# Fitting a minibinder to nicotinamide-nucleotide amidase

A phenylalanine sits at the end of a helix in nicotinamide-nucleotide amidase from Actinomycetospora, forming a greasy patch with the methionine beside it. Nearby runs a strand rich in glycine and valine. This is the site for a 70-residue minibinder.

The target sequence is: MDEPVNEEPEQLAQEISEGASRDGRRIAVVESLTGGLVSSDLAAASGSSEWFRGGVVAYDRTTKHGVLKVPDGPVVAEPAVRAMAENAAEMFGADVVVAVSGAGGPDPQDDQPPGTVWFAVSDHGRTDAWVKQFPGDPPDVLKATRIEALHTLREHTAASHAQG

The starting binder is: IRIDPSPKGGRVRVPLMGKERILSARKASEDEDVYFLFLNTLSGGLLMPAIFRSEDHLQEFIDRFEELIQ

Predicted complex (target, then binder):
Amino acid sequence: MDEPVNEEPEQLAQEISEGASRDGRRIAVVESLTGGLVSSDLAAASGSSEWFRGGVVAYDRTTKHGVLKVPDGPVVAEPAVRAMAENAAEMFGADVVVAVSGAGGPDPQDDQPPGTVWFAVSDHGRTDAWVKQFPGDPPDVLKATRIEALHTLREHTAASHAQG
Amino acid sequence: IRIDPSPKGGRVRVPLMGKERILSARKASEDEDVYFLFLNTLSGGLLMPAIFRSEDHLQEFIDRFEELIQ
């Protein structure tokens, strides 16, 4: 690579737009700690009206339990983030959904230390989930979470992922 | 459920998990194809903001939400 790959949110969102438009992918996101930043990145991408089904911030437990059918129990946890991604795919009519749920800080959440963020991606009915421990203060954690979510969407809209 | 999605916006009362809530929607501005949806408590507490890039996608979500609360 002759120049460094730009991992800025704007560039990632544009790459997502190109891939989603190419293959007719419908994309949605469920945010928590990132507060709408990922949704805003995607909505701002050129062409997003074609593929961006929407984004929601699961701000309150009512949203998680009542709209996204998250099971009772902790929300910074694998079962919660899987449910968020899977049920949002249905709510938005989306093929690919990334969901994030984490303890942005400065305080712990659901007995998880600050910087703990669970992710899930639902892609055409297949769901993967993983957890990251991000260093730094709350703005650092939000930035890292935002980038991880966008990077995941780019991977799931890349040409190699369009096989099917 | 139909909500006026113009910049002025509209709202309706909806039941969710045994409580009345306010579901509202509006376009960001006359010149911008960005649409917002909000779910609030009756006292105004924000429960769920959502963003869409088309009126059709906003309405599809509202339709699915209506099925959820039936």

All structures and binding outcomes here are computed, not measured.

The binder's fourth strand, including residues 47 to 52, pairs with the target strand at G55 and V57. Its helix covers the target's greasy M91 and F92 and reaches target V67. Each variant builds on the best design so far, and its mutations carry forward only if predicted binding improves. Residues belong to the binder unless marked as the target's.

## 1. L47G and F61Y

Is the L47G, F61Y variant an improvement or a regression? A large predicted regression, with no reliable placement on the target. In the starting design, strand residue L47 rests against target D60, and helix residue F61 against target M91 and F92. Glycine may loosen the strand, or tyrosine's hydroxyl may suit the greasy patch poorly.

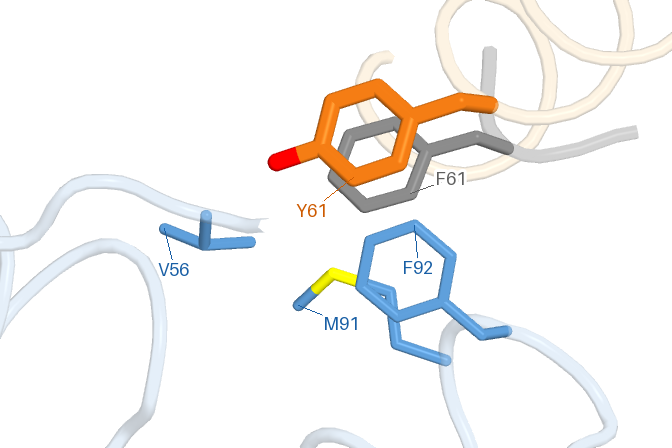
F61Y is shown with the old side chain in gray, the new one in orange, and target V56, M91 and F92 in blue. The close-ups each come from a single predicted structure, whose polar contacts are dashed; the text follows the consensus of the predictions, so the two can differ.

## 2. F61K and L68V

Is binding better after F61K and L68V, or not? It is predicted to be far worse, and the binder's position becomes uncertain. Lysine puts a charge where F61 meets hydrophobic side chains, which is plausibly costly. But valine also shortens L68, the helix's contact with target V67, K69 and M91, so neither takes sole blame.

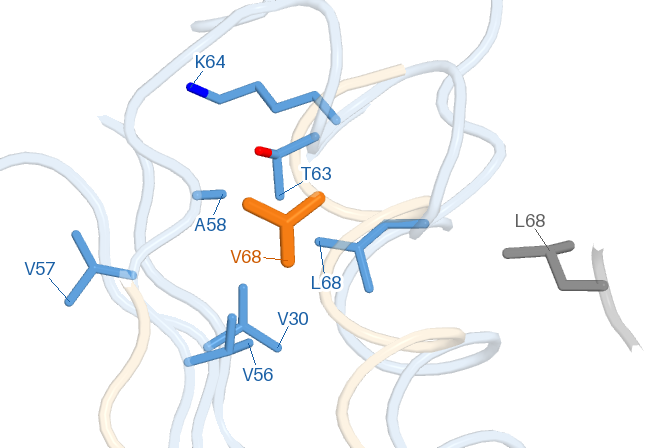
L68V is overlaid on the earlier pose, with target residues including V56, V57 and T63.

## 3. A50E and F61Y

How would binding shift with A50E and F61Y? It would likely weaken sharply, as no convincing complex is predicted. The small A50 on the strand sits against target V56, where glutamate would bring both bulk and charge. F61Y again has a partner mutation, so its own effect remains unknown.

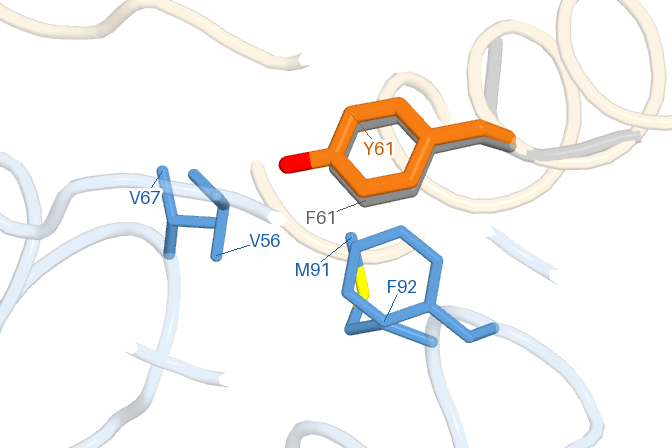
F61Y is overlaid on the earlier pose beside target V56, V67, M91 and F92.

## 4. R64K

Does R64K improve on the starting design or fall behind it? It improves predicted binding and carries forward. On the helix, arginine forms a salt bridge with target E90 and leans on target M91, while lysine keeps only the latter contact. Elsewhere, L47 gains a backbone hydrogen bond with target Y59. Better strand pairing may help, but the local contacts don't explain the gain.

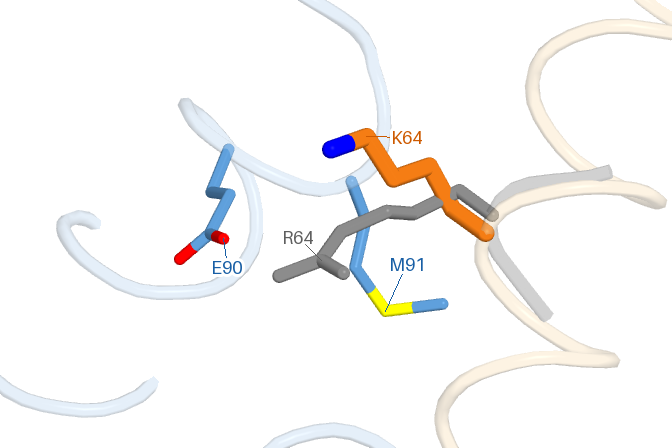
R64K is shown with target E90 and M91.

## 5. P49K and F52Y

Do P49K and F52Y make binding better? No, the prediction is far worse. Lysine keeps proline's backbone bond to target V57 and reaches the backbone of target G35, but gives up contact with target Y59. Further along the strand, tyrosine meets target G54 and F92 just as phenylalanine does, while I51 loses its packing against target G55. These modest changes don't readily explain so large a drop.

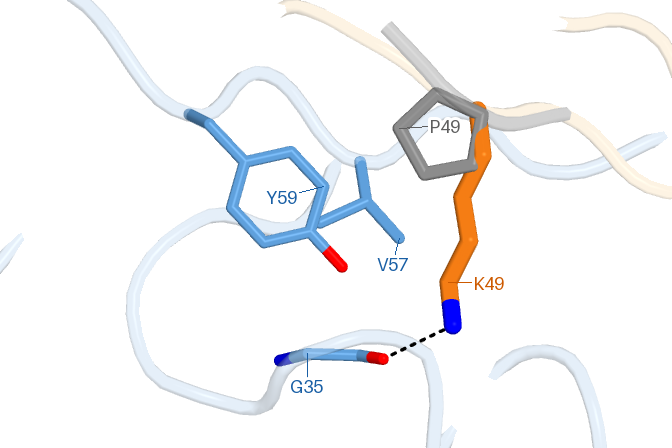
P49K is shown with target G35, V57 and Y59.

## 6. A50S

What happens to binding if the binder takes on A50S? It is expected to weaken greatly, with no dependable bound arrangement. Serine adds just a hydroxyl to the methyl group facing target V56. That suggests a snug, nonpolar spot where a polar group cannot find a partner.

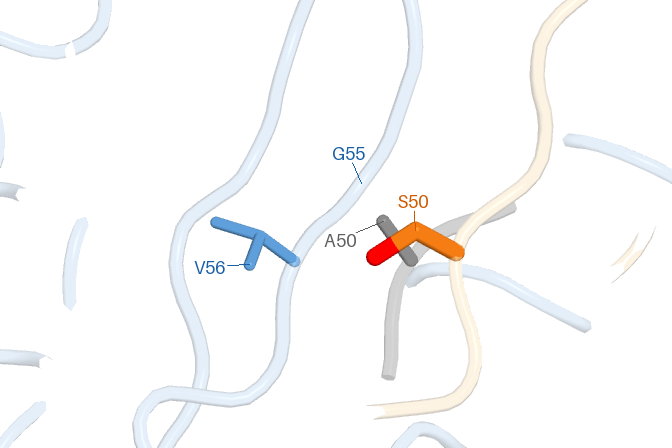
A50S is overlaid on the earlier pose beside target G55 and V56.

## 7. P49T and K64M

Are P49T and K64M a step forward or back? Neither, as predicted binding is on par with the best design so far. Threonine keeps the backbone bond to target V57 and the contact with target Y59, though it no longer packs against that valine. Methionine lies against target M91, as lysine does, and also touches target E90. Both positions seem to allow some variety, unless opposing effects cancel.

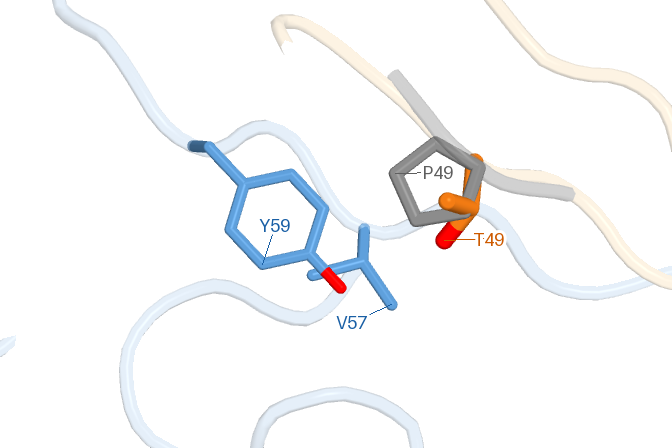
P49T is shown with target V57 and Y59.

## 8. E60Y

Is binding better after E60Y, or not? Better, by the prediction, and the mutation joins R64K. This helix position trades a salt bridge with target R53 for packing against target M91, F92 and G93. Surface salt bridges compete with water and often contribute little, so covering the greasy patch with a ring is plausibly worth more.

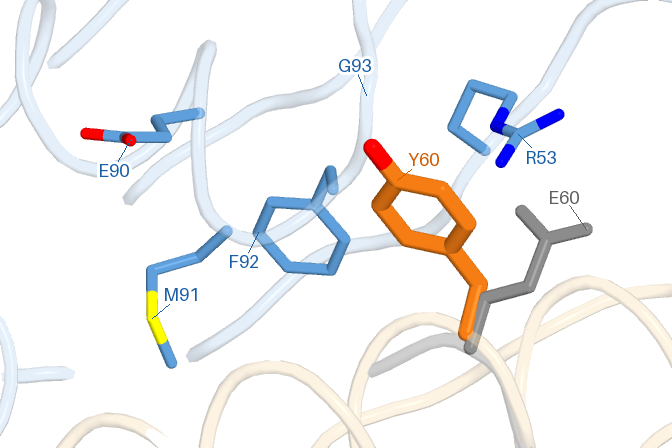
E60Y is shown with target R53 and E90 through G93.

## 9. L68V

How would binding respond to L68V alone? The prediction is essentially unchanged, so leucine stays. Valine keeps the contact with target V67, adds one with target M91, and meets target K69 through a backbone hydrogen bond in place of packing. This tolerance points to F61K as the likelier problem in variant 2.

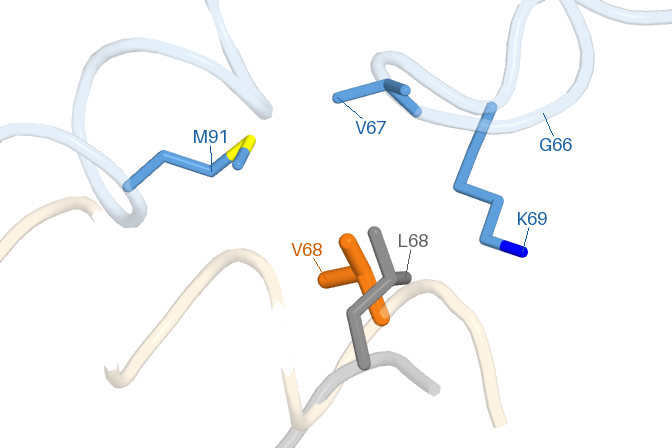
L68V is shown with target G66, V67, K69 and M91.

## 10. I51S and Y60H

Is the I51S, Y60H variant an improvement or a regression? A large computed regression. Serine preserves the strand's backbone bond to target G55 but loses isoleucine's packing against target F52 and G55. Histidine hydrogen-bonds to the target backbone at E90 and G93 while letting go of target M91. K64 also gains a salt bridge with target E90, so new polar contacts apparently fail to make up for lost packing.

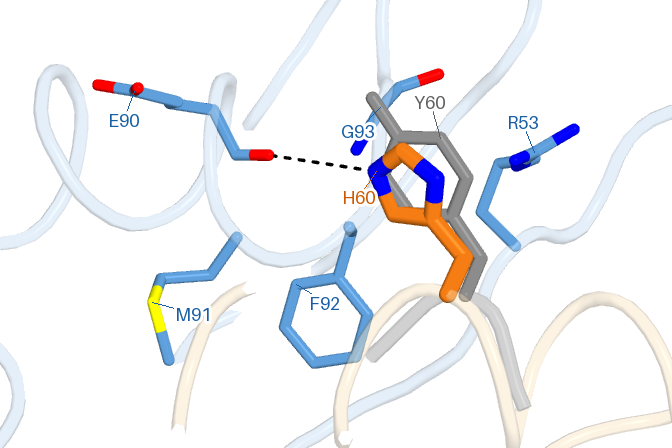
Y60H is shown with target R53 and E90 through G93.

## 11. P49E and L68V

Is binding better with P49E and L68V together? Yes, it is predicted to be, and both carry forward. Glutamate retains proline's contacts with target V57, and also lies against target Y59 and hydrogen-bonds to it. V68 stays on target V67. Since L68V alone makes little difference, the gain probably comes from glutamate, whose carboxylate is a good partner for a tyrosine.

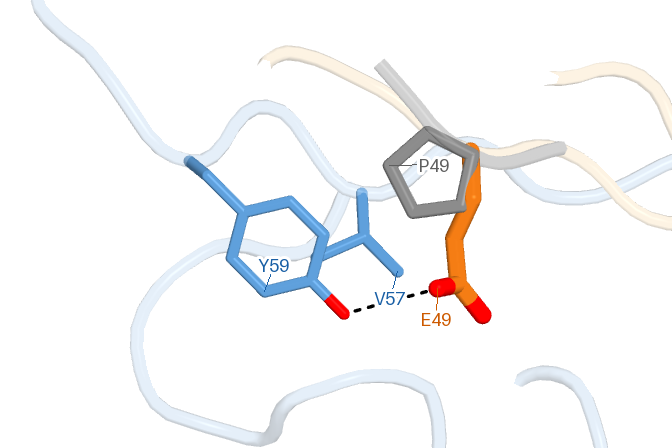
P49E is shown with target V57 and Y59.

## 12. F61L and K64W

How would binding shift with F61L and K64W on the helix? It is expected to fall steeply. Leucine still touches target M91 and F92, and tryptophan reaches target V67 as well as M91. However, L16, M17 and V68 lose contacts along target H65 to V67. The bulky tryptophan may nudge the binder away, or leucine may fill phenylalanine's space poorly.

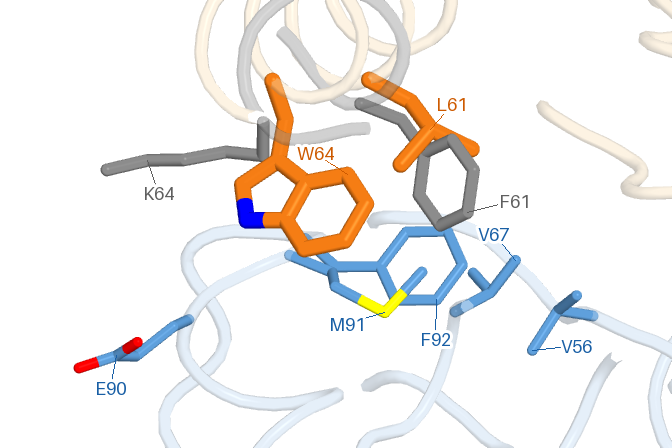
F61L and K64W are shown with target V56, V67, E90, M91 and F92.

## 13. M17S and F52S

Do M17S and F52S advance the design or set it back? They set predicted binding far back. M17, in a loop, lies across target T62, H65 and G66, a surface that serine only grazes. At position 52, packing against target G54 and F92 gives way to a hydrogen bond with the backbone of target R53. Both mutations remove hydrophobic bulk, and either could be responsible.

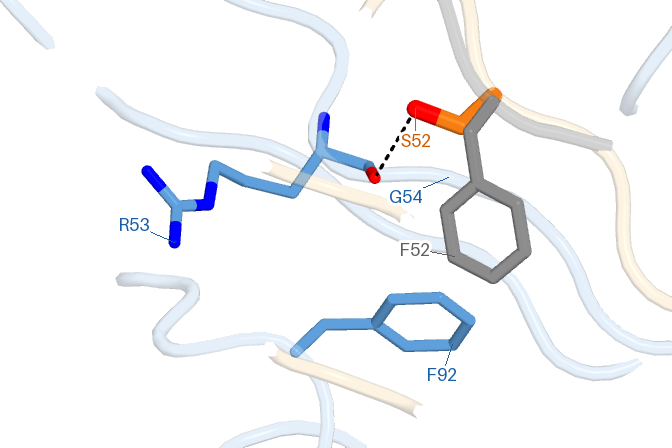
F52S is shown with target R53, G54 and F92.

## 14. F52Q

Is binding better after F52Q, or not? It is computed to be far worse, and the binder has no clear docking position. Glutamine is nearer phenylalanine's size than serine is, but it is polar and flexible. Target G54 has no side chain, so a flat, nonpolar ring probably suits the space between it and target F92.

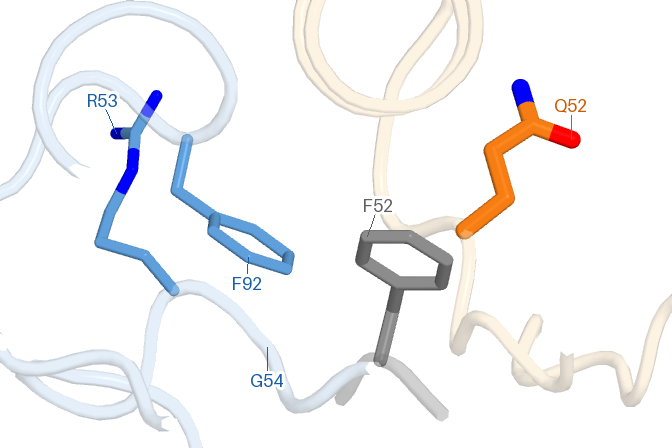
F52Q is overlaid on the earlier pose beside target R53, G54 and F92.

## 15. K64T

Which way would K64T move binding? Probably neither way, by the prediction, so lysine stays. Threonine keeps the contact with target M91 and adds a hydrogen bond to its backbone, while M17 loses touch with target H65. Position 64 appears not to need a positive charge.

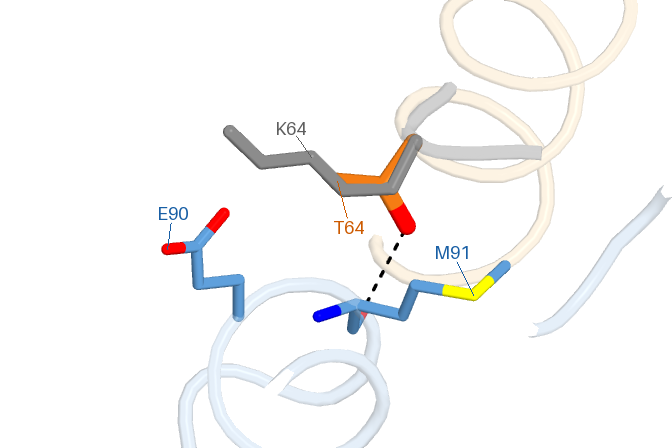
K64T is shown with target E90 and M91.

## 16. M17E and V68A

Is the M17E, V68A variant an improvement or a regression? Neither: it is modelled as about equal and is not kept. Glutamate touches only target G66, losing methionine's reach to target T62 and H65. Alanine preserves valine's contacts with target V67 and K69. With methionine apparently replaceable, F52S looks the likelier cause of the drop in variant 13.

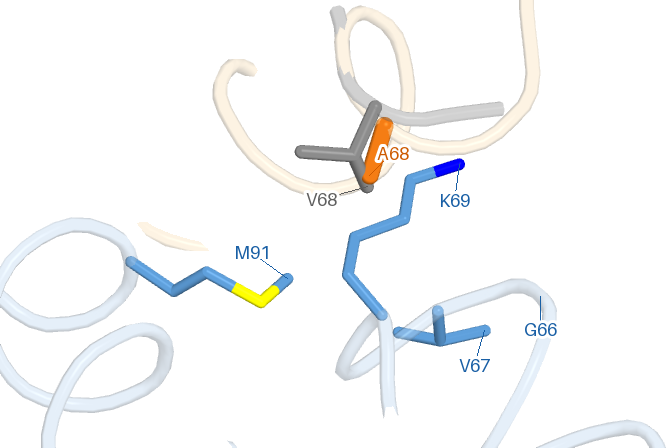
V68A is shown with target G66, V67, K69 and M91.

## 17. I51L

Does I51L make binding better? No, the prediction is about the same, and isoleucine stays. Leucine holds the backbone bond to target G55 but loses the packing against target F52 and G55. Serine loses the same contacts in variant 10, so that loss alone seems unlikely to explain the earlier drop.

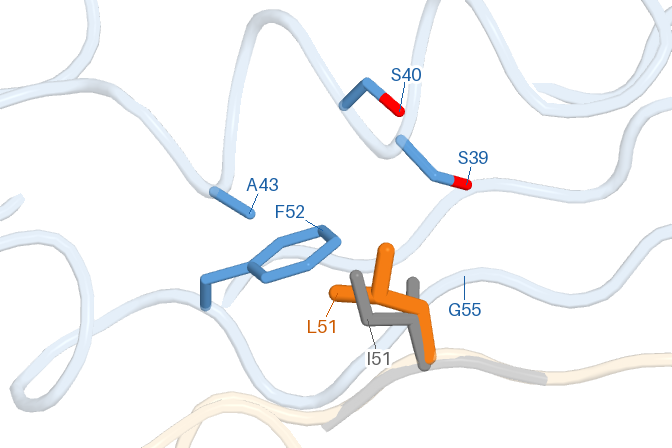
I51L is shown with target S39, S40, A43, F52 and G55.

## 18. R53G

How would binding shift if the binder took on R53G? It is predicted to weaken. From the loop after the strand, arginine hydrogen-bonds to target S48 and the backbone of target A43, and rests against target A43 and S49. Glycine makes no lasting contact, and E49 and F52 lose some packing too, suggesting that arginine helps hold the strand in place.

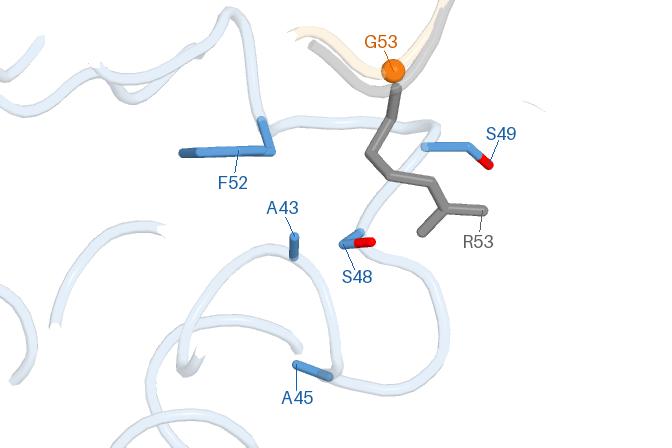
R53G is shown with target A43, A45, S48, S49 and F52.

## What this target wants

The best design overall is variant 11, which carries P49E, E60Y, R64K and L68V and is predicted to bind far better than the start.

Its sequence is: IRIDPSPKGGRVRVPLMGKERILSARKASEDEDVYFLFLNTLSGGLLMEAIFRSEDHLQYFIDKFEEVIQ

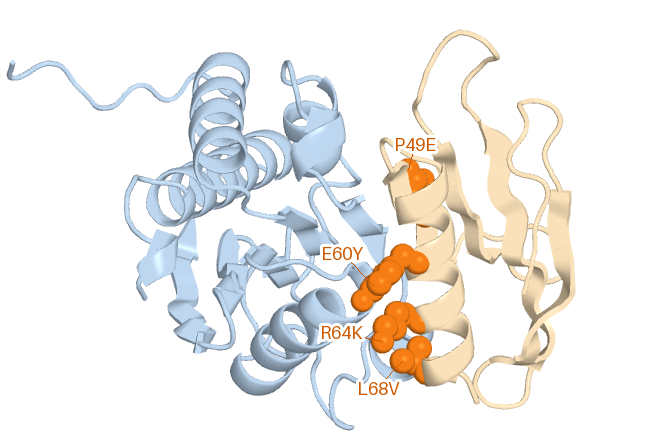
The final complex shows the target in pale blue and the binder in pale orange, with side chains that differ from the start as orange spheres.

The predictions favor a binder strand that pairs with the target backbone at G55, V57 and Y59. Along it, they prefer glutamate at 49 to meet target Y59, a small, nonpolar alanine at 50 against target V56, and phenylalanine at 52 against target G54 and F92. Isoleucine or leucine serves at 51, and arginine at 53 extends the interface to target A43 and S48.

On the helix, they favor aromatic cover for target M91 and F92: tyrosine at 60 and probably phenylalanine at 61, though the latter is never changed alone. Positions 17, 64 and 68 look more forgiving, with lysine or threonine preferred to arginine at 64.

The clearest things to avoid are polar side chains at 50 and 52 and glycine at 53. Extra hydrogen bonds or salt bridges are no guarantee of better predicted binding, especially when they come at the cost of packing around target M91 and F92.